The target is small ribosomal subunit protein uS11 from Mesomycoplasma hyopneumoniae.

Target sequence: MATNVKKVKKLRPKNVTVGIAHIHSSHQNTIISFTDKQGNVISWASSGSIGFKGTKKKTAYAATLATAAAAQKAREHGMREVIVELKGTGQGKEAARKQIITSGLNILLTKDVTPVPHNGTRPPRKWFKRQEKR

Starting minibinder: SREESIEVSEREFQRVQRVTVRIQRKLRRRIRAARGDEEELRRLNRLERRLTRIFSSYIMRLIRLLQNDEDAEEAIERLSERYLRRLRRLEALI

Backbone model:
Amino acid sequence: MATNVKKVKKLRPKNVTVGIAHIHSSHQNTIISFTDKQGNVISWASSGSIGFKGTKKKTAYAATLATAAAAQKAREHGMREVIVELKGTGQGKEAARKQIITSGLNILLTKDVTPVPHNGTRPPRKWFKRQEKR
Amino acid sequence: SREESIEVSEREFQRVQRVTVRIQRKLRRRIRAARGDEEELRRLNRLERRLTRIFSSYIMRLIRLLQNDEDAEEAIERLSERYLRRLRRLEALI
Repeated sequence: MATNVKKVKKLRPKNVTVGIAHIHSSHQNTIISFTDKQGNVISWASSGSIGFKGTKKKTAYAATLATAAAAQKAREHGMREVIVELKGTGQGKEAARKQIITSGLNILLTKDVTPVPHNGTRPPRKWFKRQEKR
Repeated sequence: SREESIEVSEREFQRVQRVTVRIQRKLRRRIRAARGDEEELRRLNRLERRLTRIFSSYIMRLIRLLQNDEDAEEAIERLSERYLRRLRRLEALI
């Protein structure tokens, strides 16, 4: 088996120090992607892409592993700081966000961009909620 | 079986993760306390980067075992014990 003797390096990807981590968590799957500020994808992974199937794909554990894989690739492209955008109501949302920190990326800000049905009139609890470091 | 390997991997991952988070918290507390001591800050930041590398390496090897083996339980346990030893050695340097 010949190894690739020339240096296999990501083709001159831009060094992206500050990016955006997009966490899309549904009832079936969690998808994590890291982009630059313009939205160009640097790395991504999903619960399914790392090999989980069926009901295991929905779990916080699967989301955590997917996040770690994508974050490692993002760090290889130079990413060190992220704005986190959370979307969806699945189990993996918070697990993925926590794993970003454990993977050594600094979170500058967390936004939850989940669409809220307009018919739901319950006041948001954010005016009582103490903000953890974003 | 694959199901048993996934169950063992989650159990072992949680053990390794708990230790990693504990060490990370200890390091961050020490970094806050070392404000103004540039040599100590450099030392502690190197340890934090090393912690991140150790945990990331553990996760990638764990994923590889889950992807490649249907009966990976014992290998997962051995991997986890090896990484717990590395984490405890790092913790002792703090």

All structures and binding effects here are model predictions, so experiments might show otherwise.

## Variant 1

S9A, T20V and Q24Y change the binder's first helix, where S9 hydrogen-bonds to target Y61, T20 grazes target T102 and Q24 hydrogen-bonds to the target's I101 backbone. With these substitutions, the predicted complex is far less stable. A9 stays against Y61, V20 has no lasting contact, and Y24 hydrogen-bonds to target Q72. Binder I6 also leaves target F52, but no single cause can be isolated.

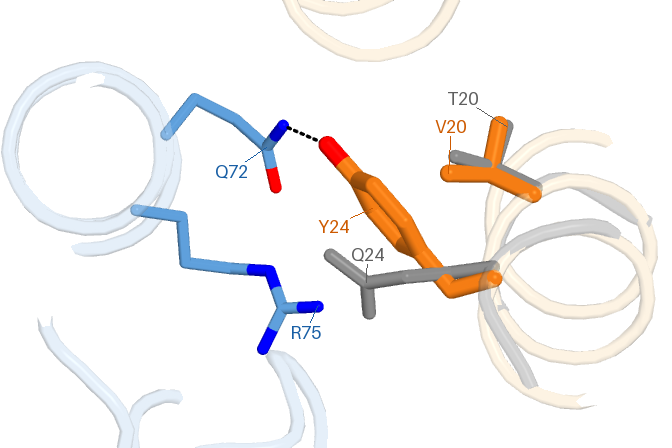
Q24Y and T20V near target Q72 and R75, with old side chains gray, new ones orange and target residues blue. The close-ups each come from a single predicted structure, whose polar contacts are dashed; a bond that most other predictions lack is treated as absent in the text.

## Variant 2

S9A and T20N revisit the contacts with target Y61 and T102, while I59T replaces a second-helix residue resting on target A68. The model says this greatly weakens the interface. It cannot place the binder reliably, so there are no new contacts to interpret.

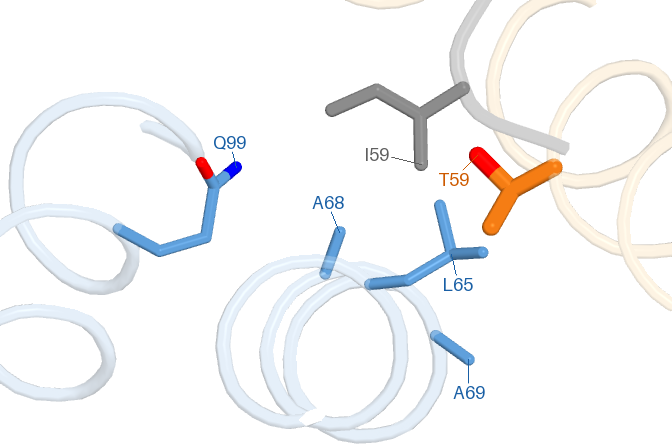
I59T with target L65, A68, A69 and Q99.

## Variant 3

F13M removes a ring lying against target Y61, T64 and L65, and I63V shortens another side chain touching L65. The variant is predicted to bind far worse, with no dependable docking. Trimming both residues may leave this hydrophobic patch poorly covered.

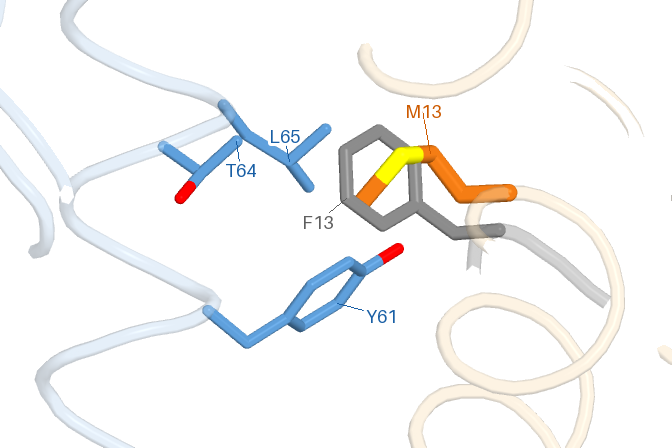
F13M with target Y61, T64 and L65.

## Variant 4

Q24L replaces the glutamine bonded to the target's I101 backbone, and I59Q the isoleucine on target A68. Per the model, the pair probably boosts affinity greatly, and it becomes the incumbent. L24 has no stable partner, while Q59 keeps A68 and hydrogen-bonds to target Q99. Binder M60 also reaches A68. The added contacts may help, though neither substitution is tested alone.

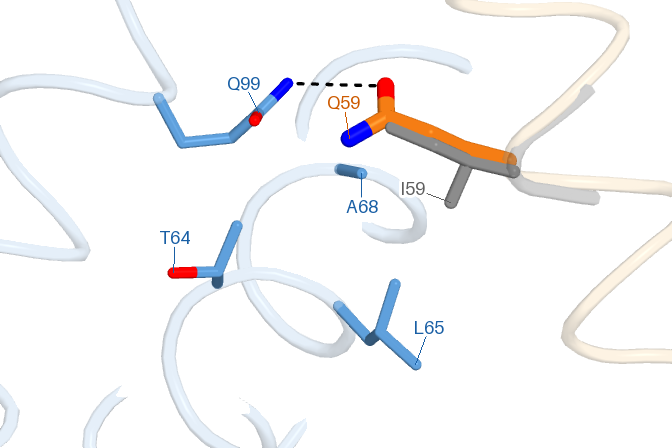
I59Q with target T64, L65, A68 and Q99.

## Variant 5

F13T removes the ring from the target's Y61 patch, T52E puts an acid where threonine meets target S103 and G104, and Q59Y replaces the partner of target A68 and Q99. This variant may well bind far less tightly than the incumbent, the model suggests. No reliable arrangement emerges, and losing F13 is one plausible cause.

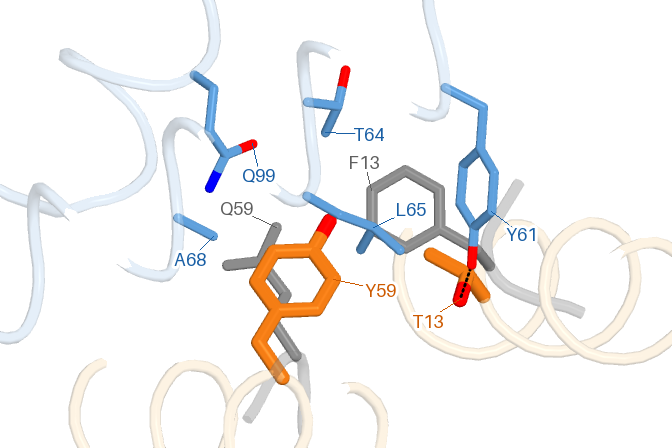
Q59Y and F13T with target Y61, T64, L65, A68 and Q99.

## Variant 6

S9R and E10N change neighbors of target Y61, and R28W replaces an arginine that skims target I101. Assuming the binder acquires all three, the complex is expected to be far less stable. Its geometry is uncertain, so crowding of Y61 by the new arginine is only a guess.

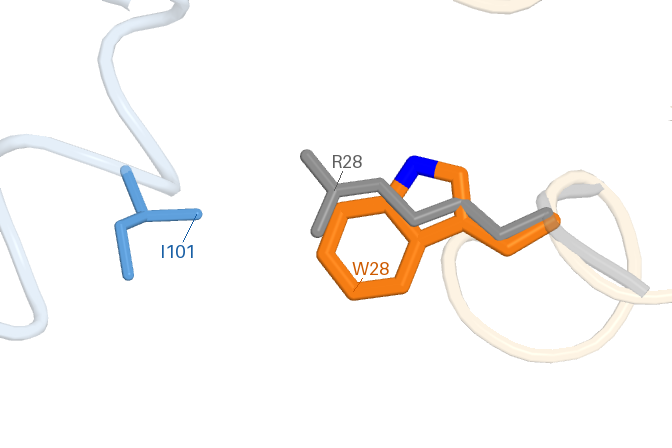
R28W beside target I101, overlaid on the earlier pose.

## Variant 7

E10M replaces the glutamate lying against target Y61, and E48D shortens one with no persistent target contact. The model says the pair weakens the interface. M10 still touches Y61 and D48 remains unengaged, so the contacts do not explain the decline.

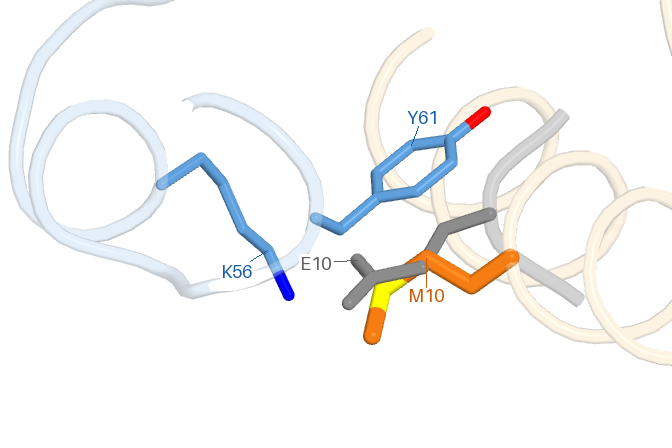
E10M with target K56 and Y61.

## Variant 8

E10Q neutralizes the residue on target Y61, and R28I replaces the arginine brushing target I101. The variant is computed to bind far worse. Q10 keeps Y61, but the binder moves, I28 meets target K133, and binder S9 loses its backbone hydrogen bond with Y61. That repositioning may be the cost.

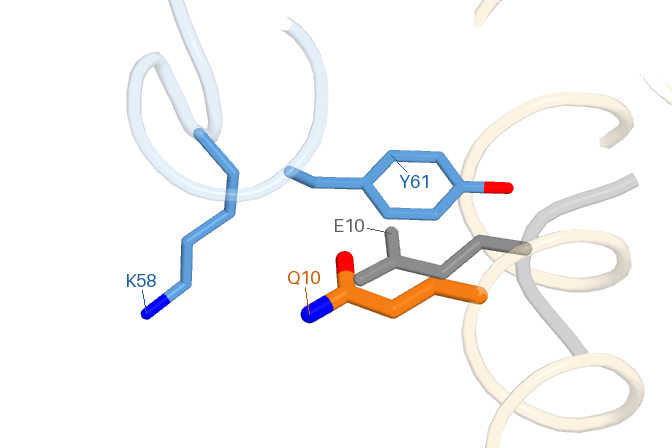
E10Q with target K58 and Y61.

## Variant 9

F13V and F55L shrink the rings on the target's Y61 patch and T102, respectively, while Q17R lengthens a residue just reaching target T64. Per the model, affinity probably falls sharply. R17 lies on T64 and hydrogen-bonds to target Q99 and T102, and L55 keeps T102, but V13 retains only Y61. The new bonds apparently cannot make up for lost packing.

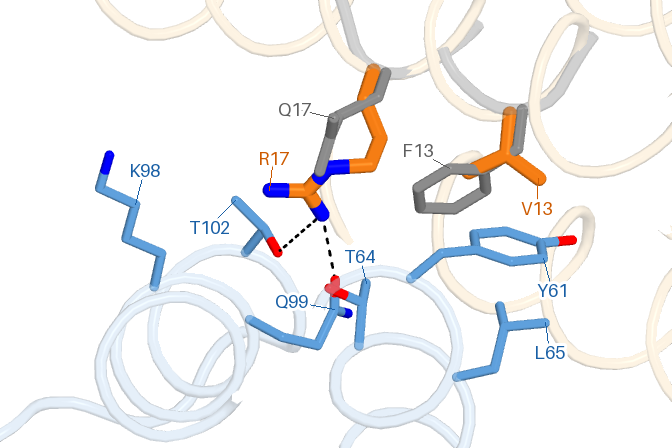
F13V and Q17R with target Y61, T64, L65, Q99 and T102.

## Variant 10

T20E adds charge at a currently unengaged position, and Q59F replaces the glutamine on target A68 and Q99. As modelled, this variant may well bind far less tightly than the incumbent. E20 forms a salt bridge with target R75, and F59 covers target L65, A68 and A69. However, the binder shifts, its F13 leaving target Y61 and its F55 leaving target T102. A ring may be too bulky at 59, which would also fit Q59Y.

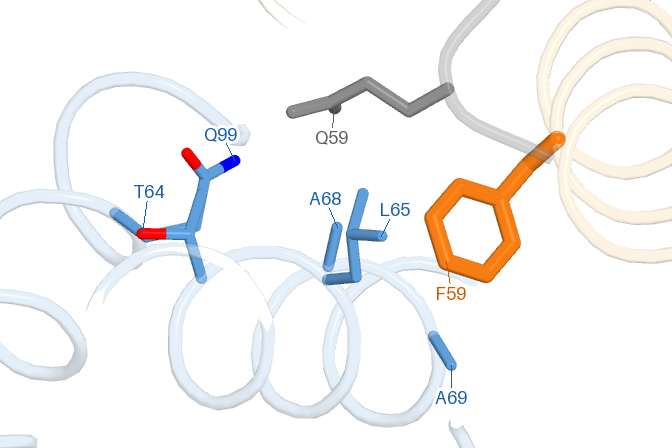
Q59F with target T64, L65, A68, A69 and Q99.

## Variant 11

E10V alters the contact with target Y61, T52L that with target S103 and G104, and M60I that with target A68, A69 and Q72. With all three, the predicted complex is far less stable and has no trustworthy geometry. These branched side chains may fit poorly, but the cause is unresolved.

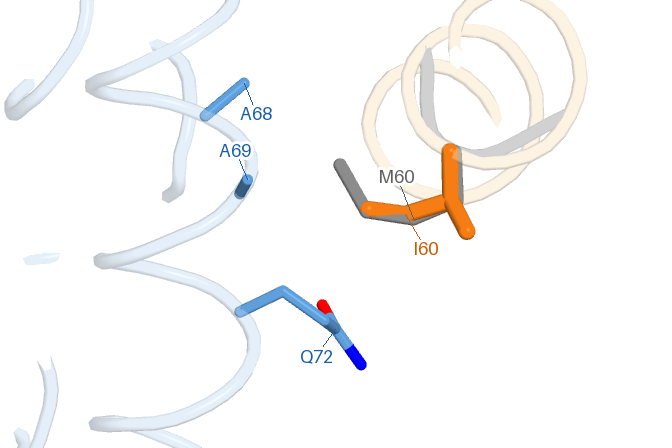
M60I with target A68, A69 and Q72, overlaid on the earlier pose.

## Variant 12

E10M returns beside target Y61, R25E reverses a charge with no regular target partner, and Q59I restores isoleucine where glutamine meets target A68 and Q99. The model says this strengthens the interface, making it the incumbent, with Q24L retained.

The binder settles differently: M10 stays on Y61, I59 covers target A68 and A69, and binder F13 trades target T64 for A68. Binder Q17 now supplies the hydrogen bond to Q99, perhaps freeing position 59 for nonpolar packing. Since E10M also appears in the weaker variant 7, methionine cannot simply take the credit.

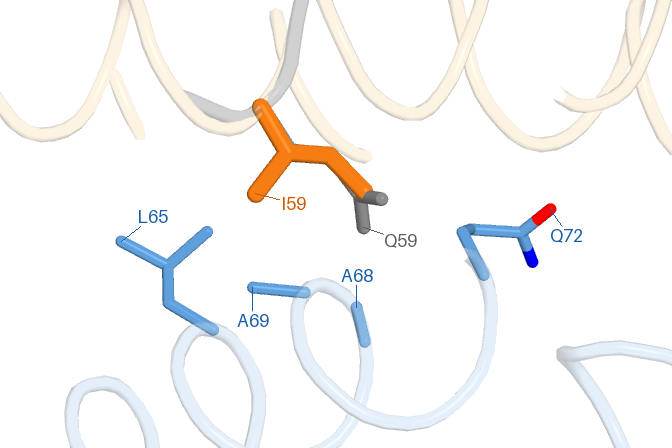
Q59I with target L65, A68, A69 and Q72, the old binder overlaid on the new pose.

## Variant 13

E48Q neutralizes a salt-bridge partner of target R75, R53Q changes the residue on target E76, and I63M the one on target I50. The variant is predicted to bind far worse. M63 reaches target I50 and L65, but both new glutamines disengage, and the shifted binder loses Q17's bond to target Q99. The original charges may help hold it in register.

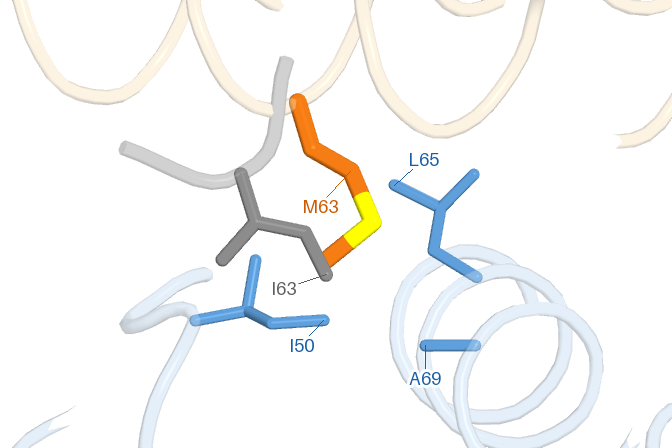
I63M with target I50, L65 and A69.

## Variant 14

Q17N shortens the residue reaching target Q99 and T102. T52F replaces a threonine nestled among target Q72, R75 and E76 and hydrogen-bonded to R75. Per the model, the pair probably lowers affinity greatly. The binder moves, N17 only grazes those partners, and F52 lies across target R75, T102, S103 and G104. Lost hydrogen bonds at either position could be responsible.

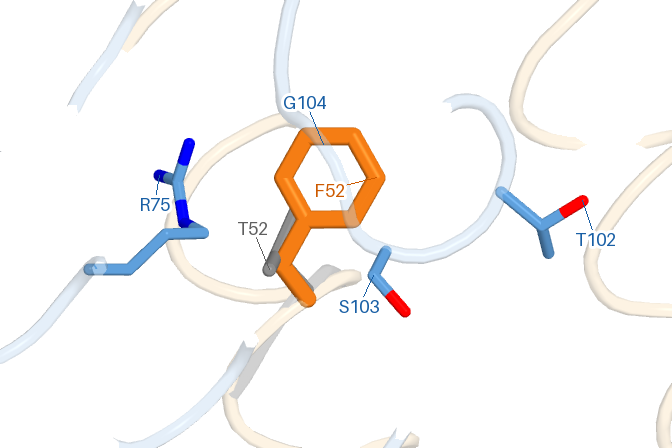
T52F with target R75, T102, S103 and G104, the old binder overlaid on the new pose.

## Variant 15

M10Q makes the residue on target Y61 polar, and V19R changes one without a lasting target contact. By prediction, this variant may well bind far less tightly than the incumbent. Q10 keeps Y61 and R19 finds no partner, yet binder E48 and T52 lose their polar bonds to target R75. The local contacts do not explain why.

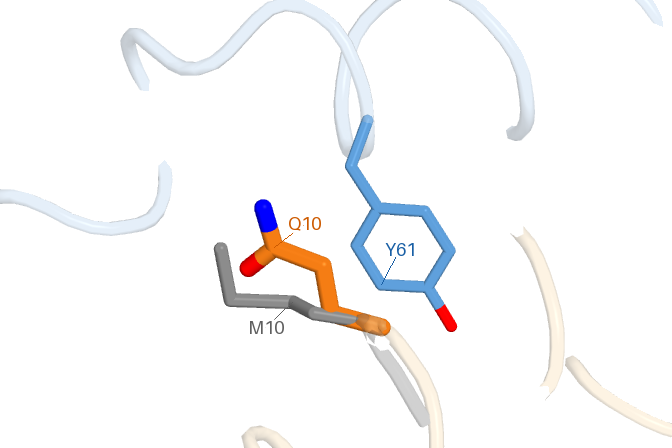
M10Q with target Y61, the old binder overlaid on the new pose.

## Variant 16

E7K reverses an unengaged charge, and Q67A removes a side chain that touches target I50 and hydrogen-bonds to the target's S49 backbone. Assuming the binder acquires both, the modelled complex is about as stable as before, and the incumbent stays. Neither new residue engages the target, suggesting that Q67's contacts are dispensable.

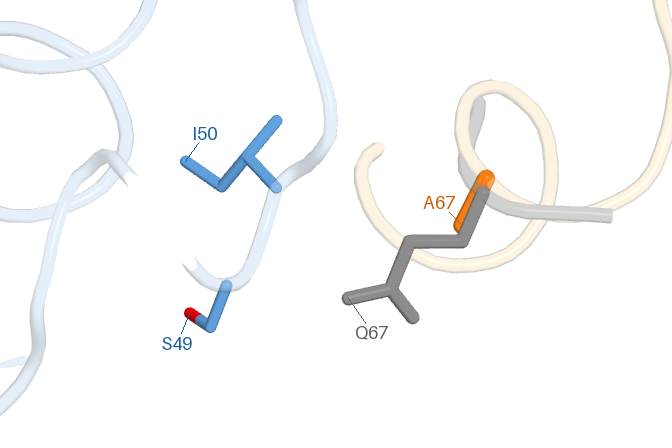
Q67A with target S49 and I50.

## Variant 17

E3D and E7W change residues with no stable partners. R28E replaces an arginine that hydrogen-bonds to the target's G104 backbone but sits near the similarly charged target R75 and R80. The model says the interface stays about as strong, so the incumbent remains. D3 forms a salt bridge with target K58 and W7 meets target K57, while E28 disengages and binder T52 loses its bond to R75. Gains and losses may cancel.

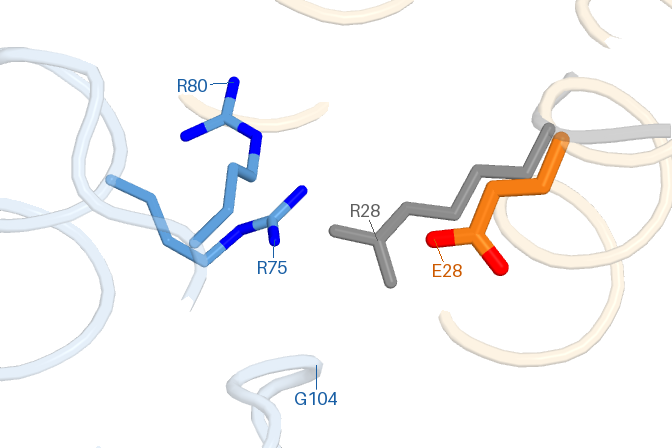
R28E with target R75, R80 and G104.

## Variant 18

F13Y adds a hydroxyl to the ring on target Y61, L65 and A68, while R86A and L93E change third-helix residues outside the interface. The variant is expected to bind far worse. Y13 trades A68 for target T64 and hydrogen-bonds to target Q99, and binder Q67 slips off target I50. The hydroxyl may displace the ring, or the other substitutions may disturb the binder's fold.

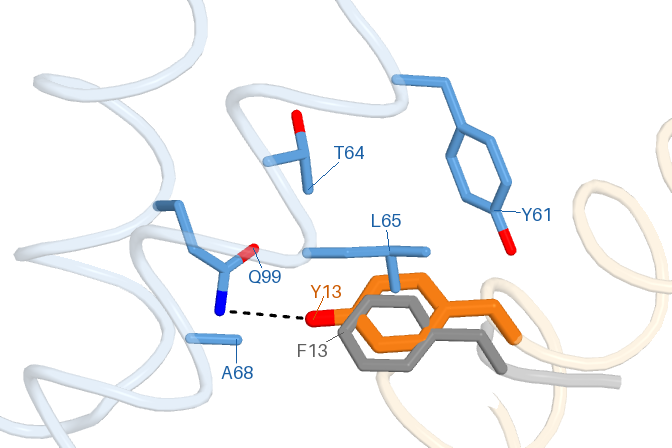
F13Y with target Y61, T64, L65, A68 and Q99.

## Variant 19

T52H enlarges the residue among target Q72, R75 and E76, and R53Y replaces the arginine on E76. Per the model, affinity probably drops steeply. The binder shifts, with H52 hydrogen-bonding to the target's T102 backbone and resting on target S103 and G104. Y53 has no lasting partner, so leaving the E76 region plausibly contributes.

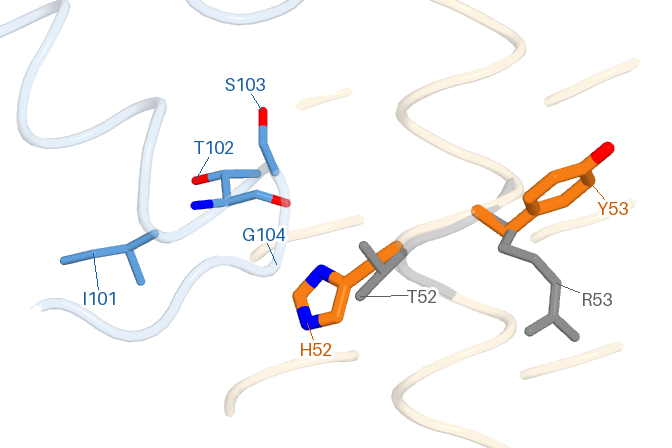
T52H and R53Y with target I101, T102, S103 and G104, the old binder overlaid on the new pose.

## What the predictions favor

The best design is variant 12, predicted to bind far better than the start. It carries E10M, Q24L and R25E, with position 59 back at isoleucine.

Final sequence: SREESIEVSMREFQRVQRVTVRILEKLRRRIRAARGDEEELRRLNRLERRLTRIFSSYIMRLIRLLQNDEDAEEAIERLSERYLRRLRRLEALI

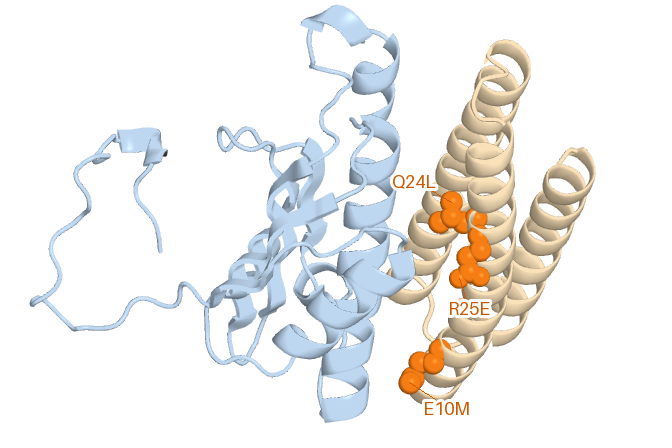
The final complex, with the target pale blue, the binder pale orange and side chains differing from the start as orange spheres.

The predictions favor hydrophobic cover over target Y61, L65, A68 and A69, supplied by binder M10, F13 and I59, with a small S9 hydrogen-bonding to Y61. Every variant replacing F13 fares far worse. Position 59 accepts isoleucine or glutamine depending on context, and isoleucine suits position 63 against target I50.

Around that core, the model favors polar partners: binder Q17 reaching target Q99, E48 and a compact T52 at target R75, and R53 beside target E76. Binder positions 3, 7, 28 and 67 appear more tolerant, at least in some combinations.

Because the substitutions all come in groups, these preferences are inferences. They argue against shrinking F13, placing aromatics at 59, enlarging T52, or adding hydrogen bonds and salt bridges at the expense of core packing.